Target, a bacterial DUF86 domain-containing protein: MSIRHDRDLLEDIISSIEKIESYCEELNYSEFLNDSKTQDAIIRNKEIIGEAVSRVSIELKDNHPEIPWNNIKGTRNRLIHDYSGVNLDILWNIVKDDLPDLYLKITKIK

Starting nanobody, numbered sequentially along its chain: EVQLVESGGGVVQPGGSLRLSCVASRITDIIPMAAWYRQTPGNQRDWLATIYLRGLRRYADSVKGRFTVSRDNAKNTVYLQMNSLRPEDTALYYCRDRVTDYWGQGTLVTVSS

Backbone model:
């Protein structure tokens, strides 16, 4: 996979994080729990992030061990269950903690 | 320690305009999620606007159409253009990096005749 293809994937990750953070601008946890439209929008963009992460080259991932590549992919599976709703507490923690951290690290990749 | 430095505050007549600036004082790094807030005495800080690295922008309803947030990445600077200013816009204005949670010390805007 070429370095240019990885750059496009990183840009997709950055864009999707920005969308999620913009949807949650000034939103508290109680408001989030009652806003199913915003929840769905966050989940969709989180799936886009997970897909882009899965396609990033092994070479880039090896050069950036500070980024938790496998955790980012794995969180999709923990969110969705066949007979249960989305775990909103996990989704909220992804938005508030994991995504800002990933964003900071991804934006530093040259 | 990184500090954000706001500038451009001052006294202006109603209907006037000001442009505020925000820059990281010790680092040439970009402010990836720059947000503007304002605070009047005895109140919590009110969110006004956020600009993201890729140019997405969000505004509070109270300032939509009058305030514009922008960025100049070559200067590592974020701006808040404030037009049609009203006395109720008088406040201490803060810049915040939403990613690192650093805040500036604020710049005072006074709108009075």
């Amino acid at each position: 996979m070429s370095i240019r293809h990885d750059r496009d994937l990183l840009e997709d990750i950055i864009s999707s994080i920005e969308k999620i953070e913009s949807y949650c601008e000034e939103l508290n946890y109680s408001e989030f729990l009652n806003d199913s439209k915003t929840q769905d929008a966050i989940i969709r963009n989180k799936e886009i992030i997970g897909e882009a992460v899965s396609r990033v080259s092994i070479e880039l991932k090896d050069n950036h061990p500070e980024i938790p590549w496998n955790n980012i992919k794995g969180t999709r599976n923990r969110l969705i269950h066949d007979y249960s709703g989305v775990n909103l507490d996990i989704l909220w923690n992804i938005v508030k903690d994991d995504l800002p951290d990933l964003y900071l690290k991804i934006t530093k990749i040259k | 320690e990184v500090q954000l430095v706001e500038s451009g505050g001052g006294v202006v007549q109603p209907g006037g305009s000001l442009r505020l600036s925000c820059v990281a004082s010790r680092i040439t790094d970009i402010i990836p999620m720059a947000a503007w807030y304002r605070q009047t005495p005895g109140n919590q800080r009110d969110w006004l606007a956020t600009i993201y690295l890729r140019g997405l922008r969000r505004y509070a309803d109270s300032v939509k159409g009058r305030f514009t947030v922008s960025r100049d990445n070559a200067k590592n600077t974020v701006y808040l253009q404030m037009n049609s200013l009203r006395p109720e816009d008088t406040a201490l204005y803060y810049c915040r990096d939403r990613v690192t949670d650093y805040w500036g010390q604020g710049t005072l805007v006074t709108v009075s005749s």

All structures and binding effects described here come from computation, and none has been measured.

## Mutant 1

M33->R/T50->P is predicted to weaken binding greatly relative to the starting nanobody, the first baseline. In that design, binder M33 in CDR1 rests against target E21 and Y103, while binder T50 in CDR2 hydrogen-bonds to target E25. The mutant cannot be placed reliably, so its contacts are unknown. Proline has no hydroxyl to offer E25 and may distort the strand, and arginine puts a charge where a nonpolar chain fitted. Either could be responsible.

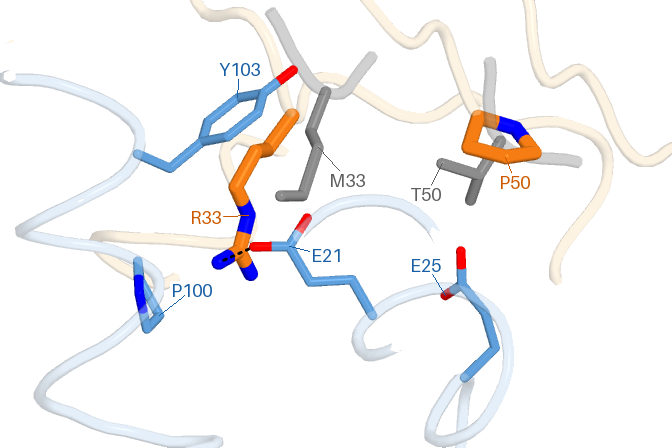
M33->R/T50->P near target E21, E25, P100 and Y103, with old side chains in gray, new ones in orange and target residues in blue. Only one of the repeated predictions is pictured each time, with dashes for its possible hydrogen bonds; the description keeps to bonds found in a majority of the models.

## Mutant 2

With P32->L/Y52->K, the nanobody is expected to be a much weaker binder. Baseline Y52 in CDR2 lies across target E18, E21 and S22, and hydrogen-bonds to both the S22 backbone and E25. Binder P32 in CDR1 meets target Y103. No dependable complex emerges for the mutant. Lysine suits the local negative charge but cannot reproduce a flat ring tipped with a hydroxyl, a plausible cause that this pair does not isolate.

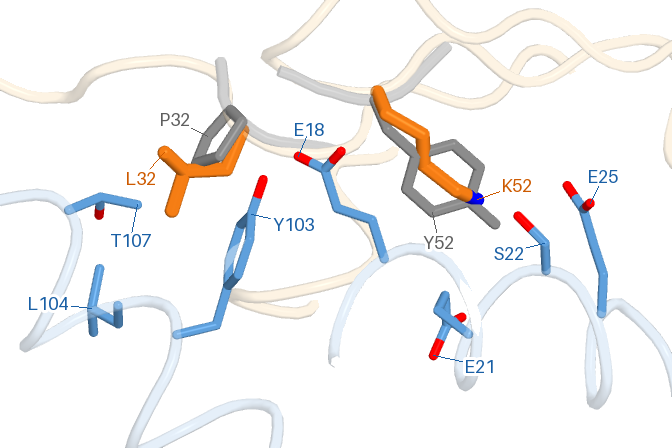
P32->L/Y52->K with target E18, E21, S22, E25, Y103, L104 and T107.

## Mutant 3

The CDR2 pair R54->Y/R58->S underperforms in silico, and the starting design remains the baseline. Binder Y54 still lies against target E11 and I14 and keeps the backbone hydrogen bond to E18, but loses arginine's salt bridge to E11 and its packing with E18. Binder R58 had touched target S22 and hydrogen-bonded to its backbone, whereas the short S58 only grazes target E25. Both positions appear to give up polar interactions with little in return.

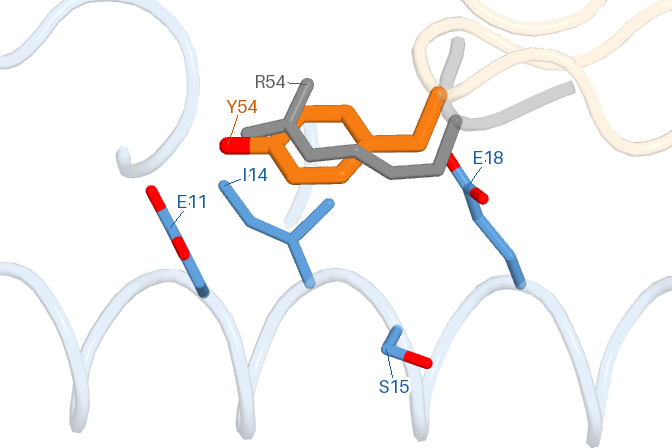
R54->Y beside target E11, I14, S15 and E18.

## Mutant 4

P32->L alone is expected to enhance affinity, and it enters the baseline. Proline sat against target Y103 and made a backbone hydrogen bond to it. Leucine loses that bond but reaches both Y103 and L104, so wider coverage of this hydrophobic helix surface probably outweighs the loss. The result also points to Y52->K as the damaging mutation in mutant 2.

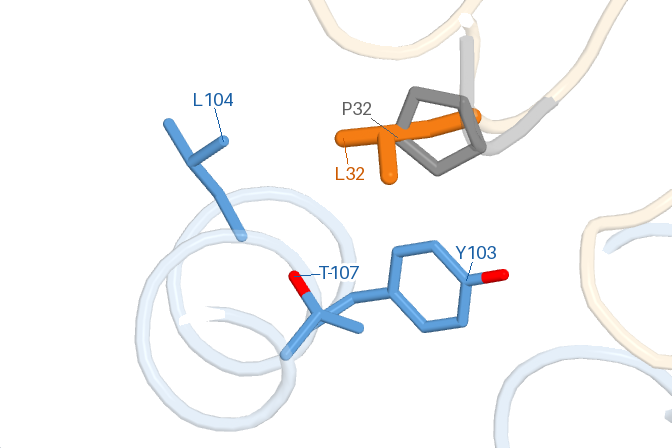
P32->L next to target Y103, L104 and T107.

## Mutant 5

L32->N/L56->I is expected to reduce affinity against the updated baseline. Binder N32 holds on to target Y103 but no longer reaches L104. In CDR2, binder L56 only brushed target E18, K19 and S22, while I56 settles against E18. A polar amide replacing leucine on a hydrophobic patch seems the likelier cost, though the two effects are not separated.

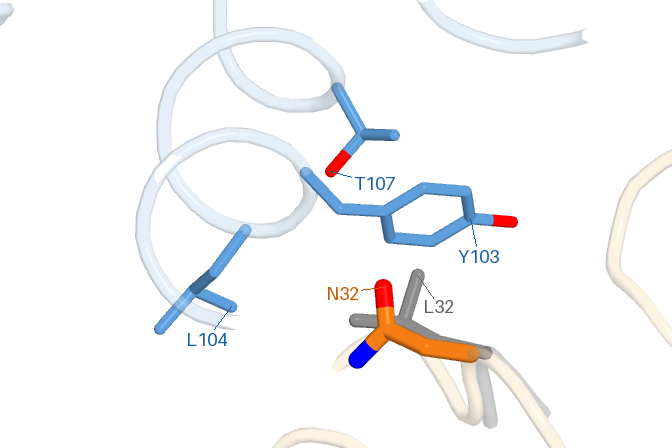
L32->N with target Y103, L104 and T107.

## Mutant 6

Y52->A/R98->N underperforms the baseline by a wide margin in silico. Binder A52 retains contact only with target E18, losing E21, S22 and the tyrosine's hydrogen bonds. In CDR3, baseline R98 forms salt bridges with target E21 and E25, but neutral N98 scarcely reaches E25. The backbone hydrogen bond from binder L53 to target E18 also disappears. Framework Y37 gains a hydrogen bond to target E26, apparently too little to offset two loops loosening their hold on the acidic patch.

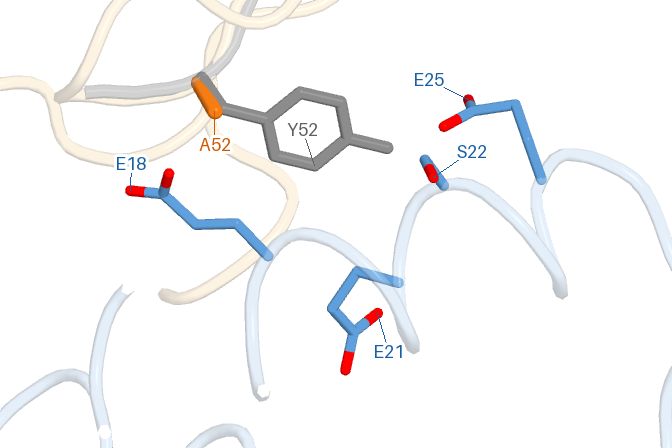
Y52->A facing target E18, E21, S22 and E25.

## Mutant 7

The single mutation L56->F is predicted to weaken binding. Leucine at this CDR2 position skims target E18, K19 and S22, and phenylalanine keeps only a faint contact with S22. Binder Y52 also stops packing against target E21. The larger ring thus finds no new surface and may shift the loop enough to disturb the tyrosine.

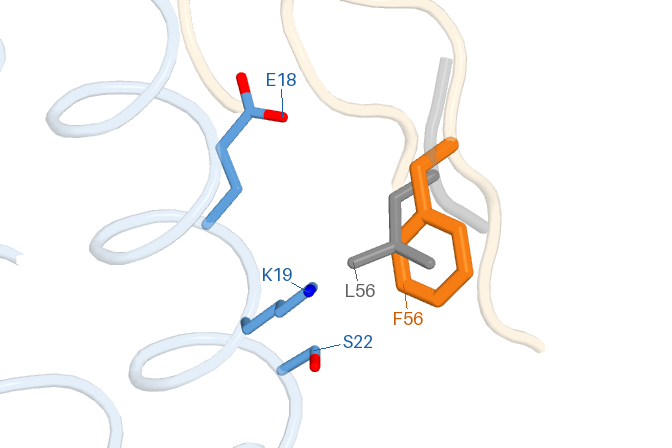
L56->F near target E18, K19 and S22.

## Mutant 8

For M33->Q/T50->N, a large reduction in affinity is expected. The baseline uses M33 to cover target E21 and Y103 and T50 to hydrogen-bond to target E25, while the mutant's placement is too uncertain to read. Glutamine is close to methionine in length but more polar, and asparagine holds its hydrogen-bond donor in a different place from threonine. At least one of these sites seems sensitive to even modest changes.

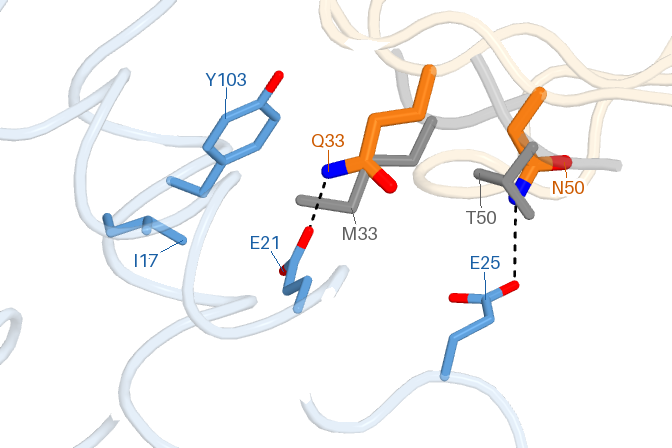
M33->Q/T50->N among target I17, E21, E25 and Y103.

## Mutant 9

The L32->A/R98->D mutant is expected to be a far weaker binder. It yields no trustworthy bound structure, so any explanation rests on the old contacts. Alanine offers much less surface than binder L32 does to target Y103 and L104. Aspartate replaces the positive partner of target E21 and E25 with a negative charge, which would probably repel both.

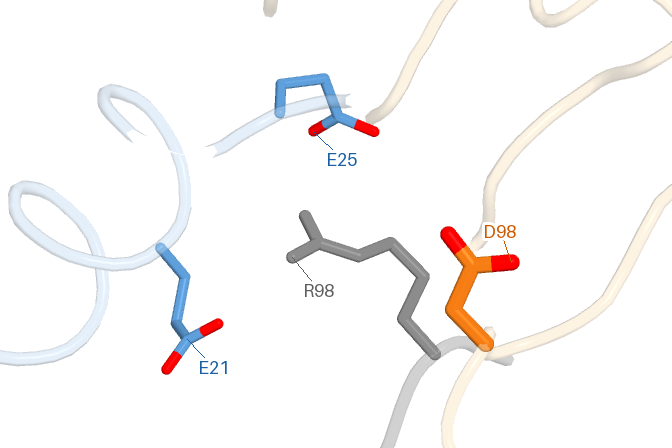
R98->D laid onto the earlier design's pose, with target E21 and E25.

## Mutant 10

T50->Y/R54->V is predicted to weaken binding sharply. How this mutant would sit on the target is unresolved. Tyrosine keeps a hydroxyl at binder position 50, but on a ring that may be too large for the space beside target E25. Valine cannot preserve the salt bridge from binder R54 to target E11, and has less reach toward I14 and E18. The share of each mutation is unknown.

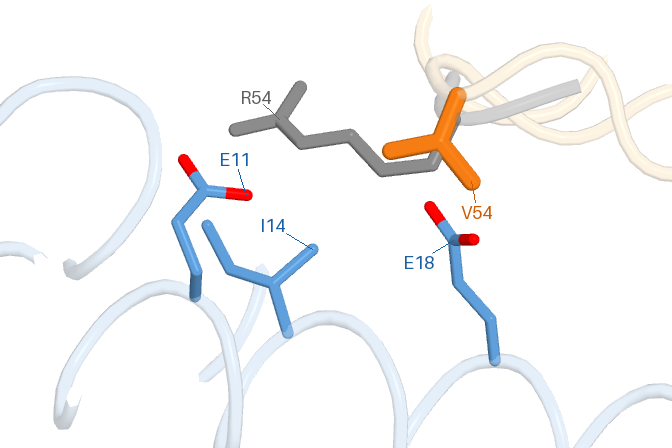
R54->V superimposed on the earlier design's pose, near target E11, I14 and E18.

## Mutant 11

R54->T/R58->S outperforms the baseline in silico, and both mutations are carried forward with L32. Binder T54 gives up the salt bridge to target E11 and the contact with I14. It keeps the packing and backbone hydrogen bond to target E18 and adds a side-chain hydrogen bond there, while binder L56 now also rests on E18. Binder S58 loses the hold on target S22 and only grazes E25.

Mutant 3 also contains R58->S, so the contrast suggests that threonine at 54 makes the difference, although the two baselines differ at position 32. A short hydroxyl side chain securing E18 may be worth more than a flexible arginine reaching to E11.

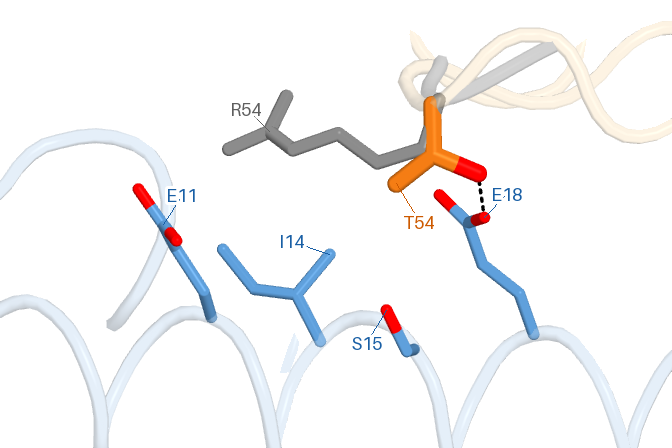
R54->T alongside target E11, I14, S15 and E18.

## Mutant 12

M33->N/T50->K is expected to reduce affinity substantially. No reliable binding mode is found. Asparagine is shorter and more polar than binder M33, and probably covers target E21 and Y103 poorly. Lysine could in principle pair with target E25, but may be too long for the place where binder T50 makes its hydrogen bond. Complementary charge does not rescue this pair.

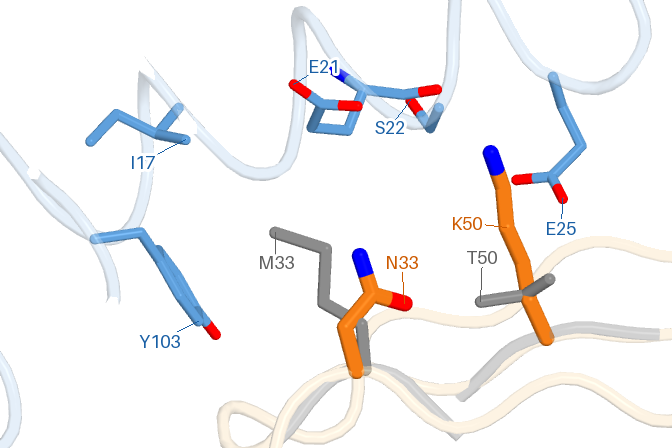
M33->N/T50->K laid onto the earlier design's pose, with target I17, E21, S22, E25 and Y103.

## Mutant 13

Combining T54->Y/R98->H is predicted to weaken binding severely, and the new contacts cannot be assigned. Tyrosine is unlikely to place its hydroxyl where binder T54 bonds to target E18. Histidine is shorter than arginine and mostly uncharged at neutral pH, so it would be a poor replacement in the salt bridges from binder R98 to target E21 and E25.

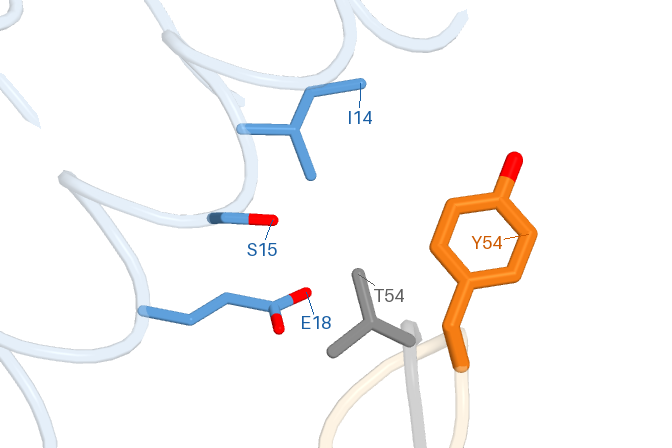
T54->Y overlaid on the earlier design's pose, beside target I14, S15 and E18.

## Mutant 14

On its own, Y52->H is expected to give a much weaker binder. The mutant has no well-defined position on the target. Histidine is aromatic and can form hydrogen bonds, but its smaller ring probably cannot cover target E18, E21 and S22 while also reaching the S22 backbone and E25. As the only mutation, it directly shows how heavily the predicted binding depends on binder Y52.

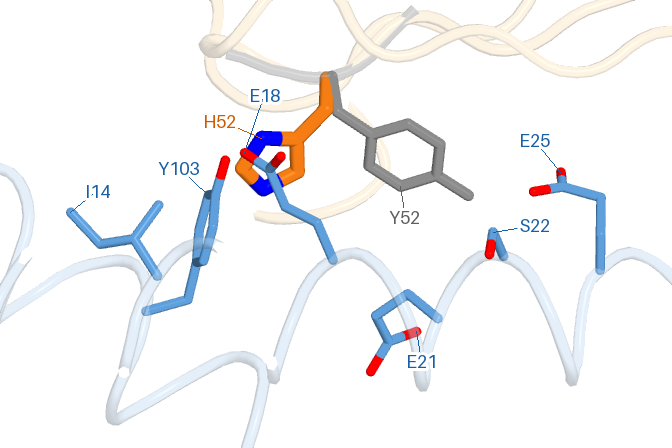
Y52->H laid onto the earlier design's pose, among target I14, E18, E21, S22, E25 and Y103.

## Mutant 15

M33->K/Y52->N underperforms heavily in silico. The modelled complex is too uncertain to interpret. Asparagine removes the ring that binder Y52 lays along target E18, E21 and S22, which could be enough given mutant 14. Lysine at binder position 33 might attract target E21 yet suit Y103 less well than methionine, and its own effect cannot be separated.

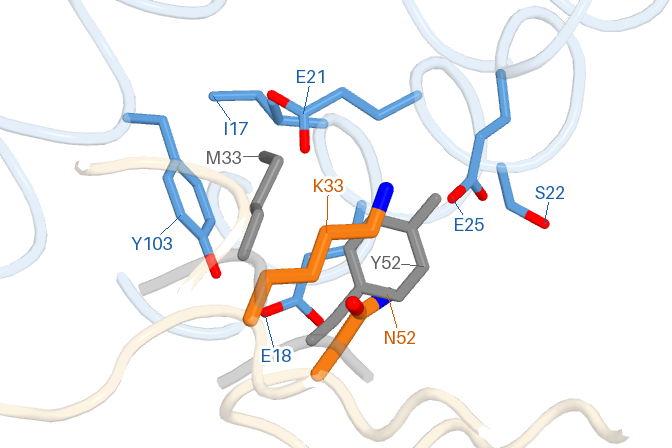
M33->K/Y52->N with target I17, E18, E21, S22, E25 and Y103.

## Mutant 16

The CDR3 pair R98->K/T100->R is predicted to strengthen binding, and both mutations join the baseline. Binder K98 keeps the salt bridge to target E25 but not the one to E21. Binder T100 had no consistent contact, and R100 only brushes target L104. These contacts do not explain the gain. Extra positive charge near an acidic surface may help, but neither mutation can be credited alone.

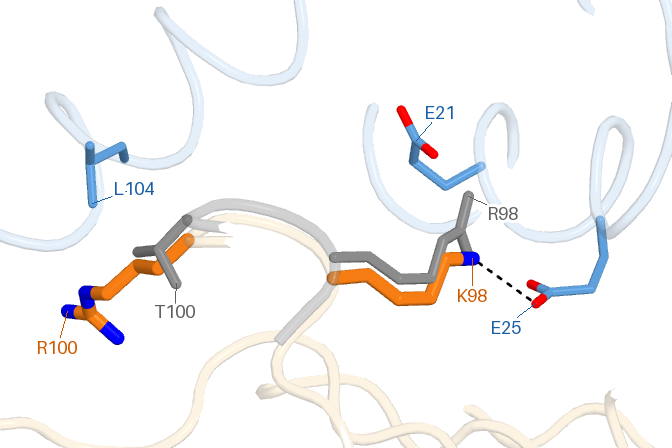
R98->K/T100->R near target E21, E25 and L104.

## Mutant 17

L32->Y/T50->D is expected to reduce affinity greatly. In the current baseline, binder L32 lies against target Y103 and T107, and binder T50 still hydrogen-bonds to target E25. The mutant gives no credible bound arrangement. Aspartate would confront E25 with a like charge in place of a hydrogen-bond donor, and tyrosine may be too bulky for the leucine's site.

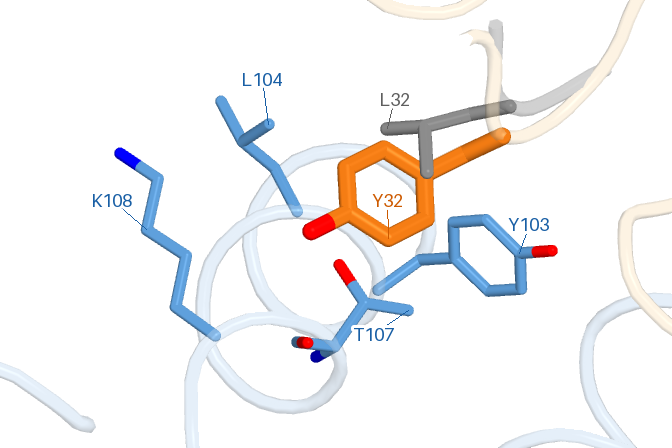
L32->Y superimposed on the earlier design's pose, with target Y103, L104, T107 and K108.

## Mutant 18

With L32->P/R100->W, the design is expected to be a far weaker binder than the baseline. Restoring proline keeps the contact with target Y103 but drops T107. Binder W100 gains packing against target L104 and K108 at the cost of a positive charge, and framework W47 loses its hydrogen bond to target E25. The proline probably contributes, in line with mutant 4, and the tryptophan's added contact does not make up the deficit.

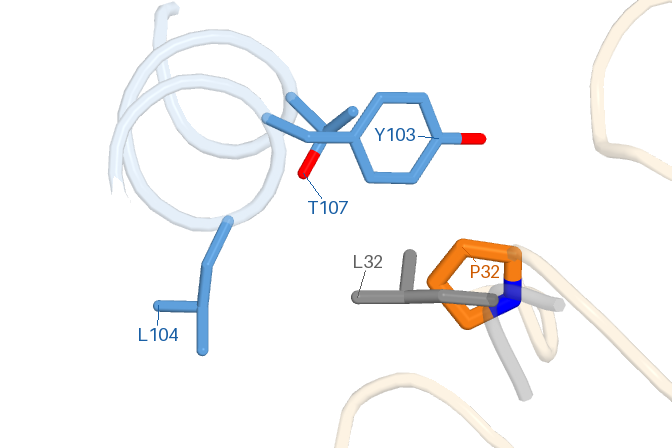
L32->P beside target Y103, L104 and T107.

## Final design

The best design is mutant 16, which carries P32->L/R54->T/R58->S/R98->K/T100->R. It is expected to be a much stronger binder than the starting nanobody, and its interface is modelled with confidence.

Final sequence: EVQLVESGGGVVQPGGSLRLSCVASRITDIILMAAWYRQTPGNQRDWLATIYLTGLRSYADSVKGRFTVSRDNAKNTVYLQMNSLRPEDTALYYCRDKVRDYWGQGTLVTVSS

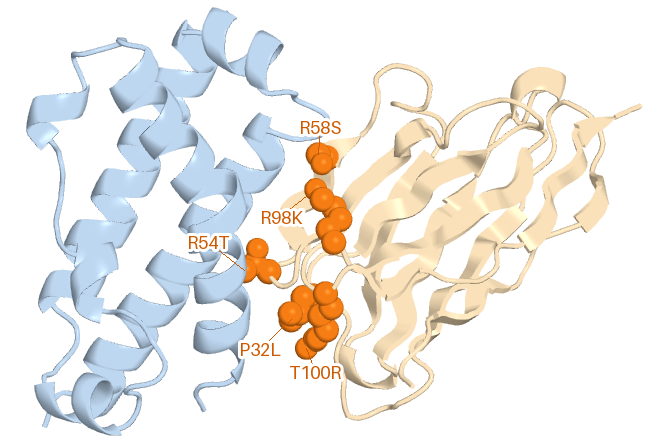
The whole final complex, with the target in pale blue, the binder in pale orange and side chains that differ from the start as orange spheres.

## What the target wants

The predictions favor a binder that presents well-placed hydrogen-bond donors to the target's acidic stretch from E18 to E26, and nonpolar side chains to the helix bearing Y103, L104 and T107.

On the acidic side, binder Y52 has the clearest support, since even histidine alone is predicted to be a very poor substitute. Target E25 takes hydrogen bonds from binder W47, T50 and Y52 and a salt bridge from position 98, where lysine or arginine is favored. Target E18 is held by the backbones of binder L53 and T54, by the small hydroxyl side chain at 54, and by contact with L56. On the hydrophobic side, leucine is preferred to proline at binder position 32, with M33 and V99 also covering target Y103. M33 and T50 look worth keeping, although each is changed only alongside another mutation.

The predictions argue against replacing Y52 or putting phenylalanine at 56. Paired mutants also caution against a neutral or acidic residue at 98, a bulky or charged one at 50, tyrosine at 54, and polar residues at 32 or 33. Positive charge is no general remedy for this acidic site: every mutant with lysine or arginine at 33, 50 or 52 is predicted to bind much more weakly.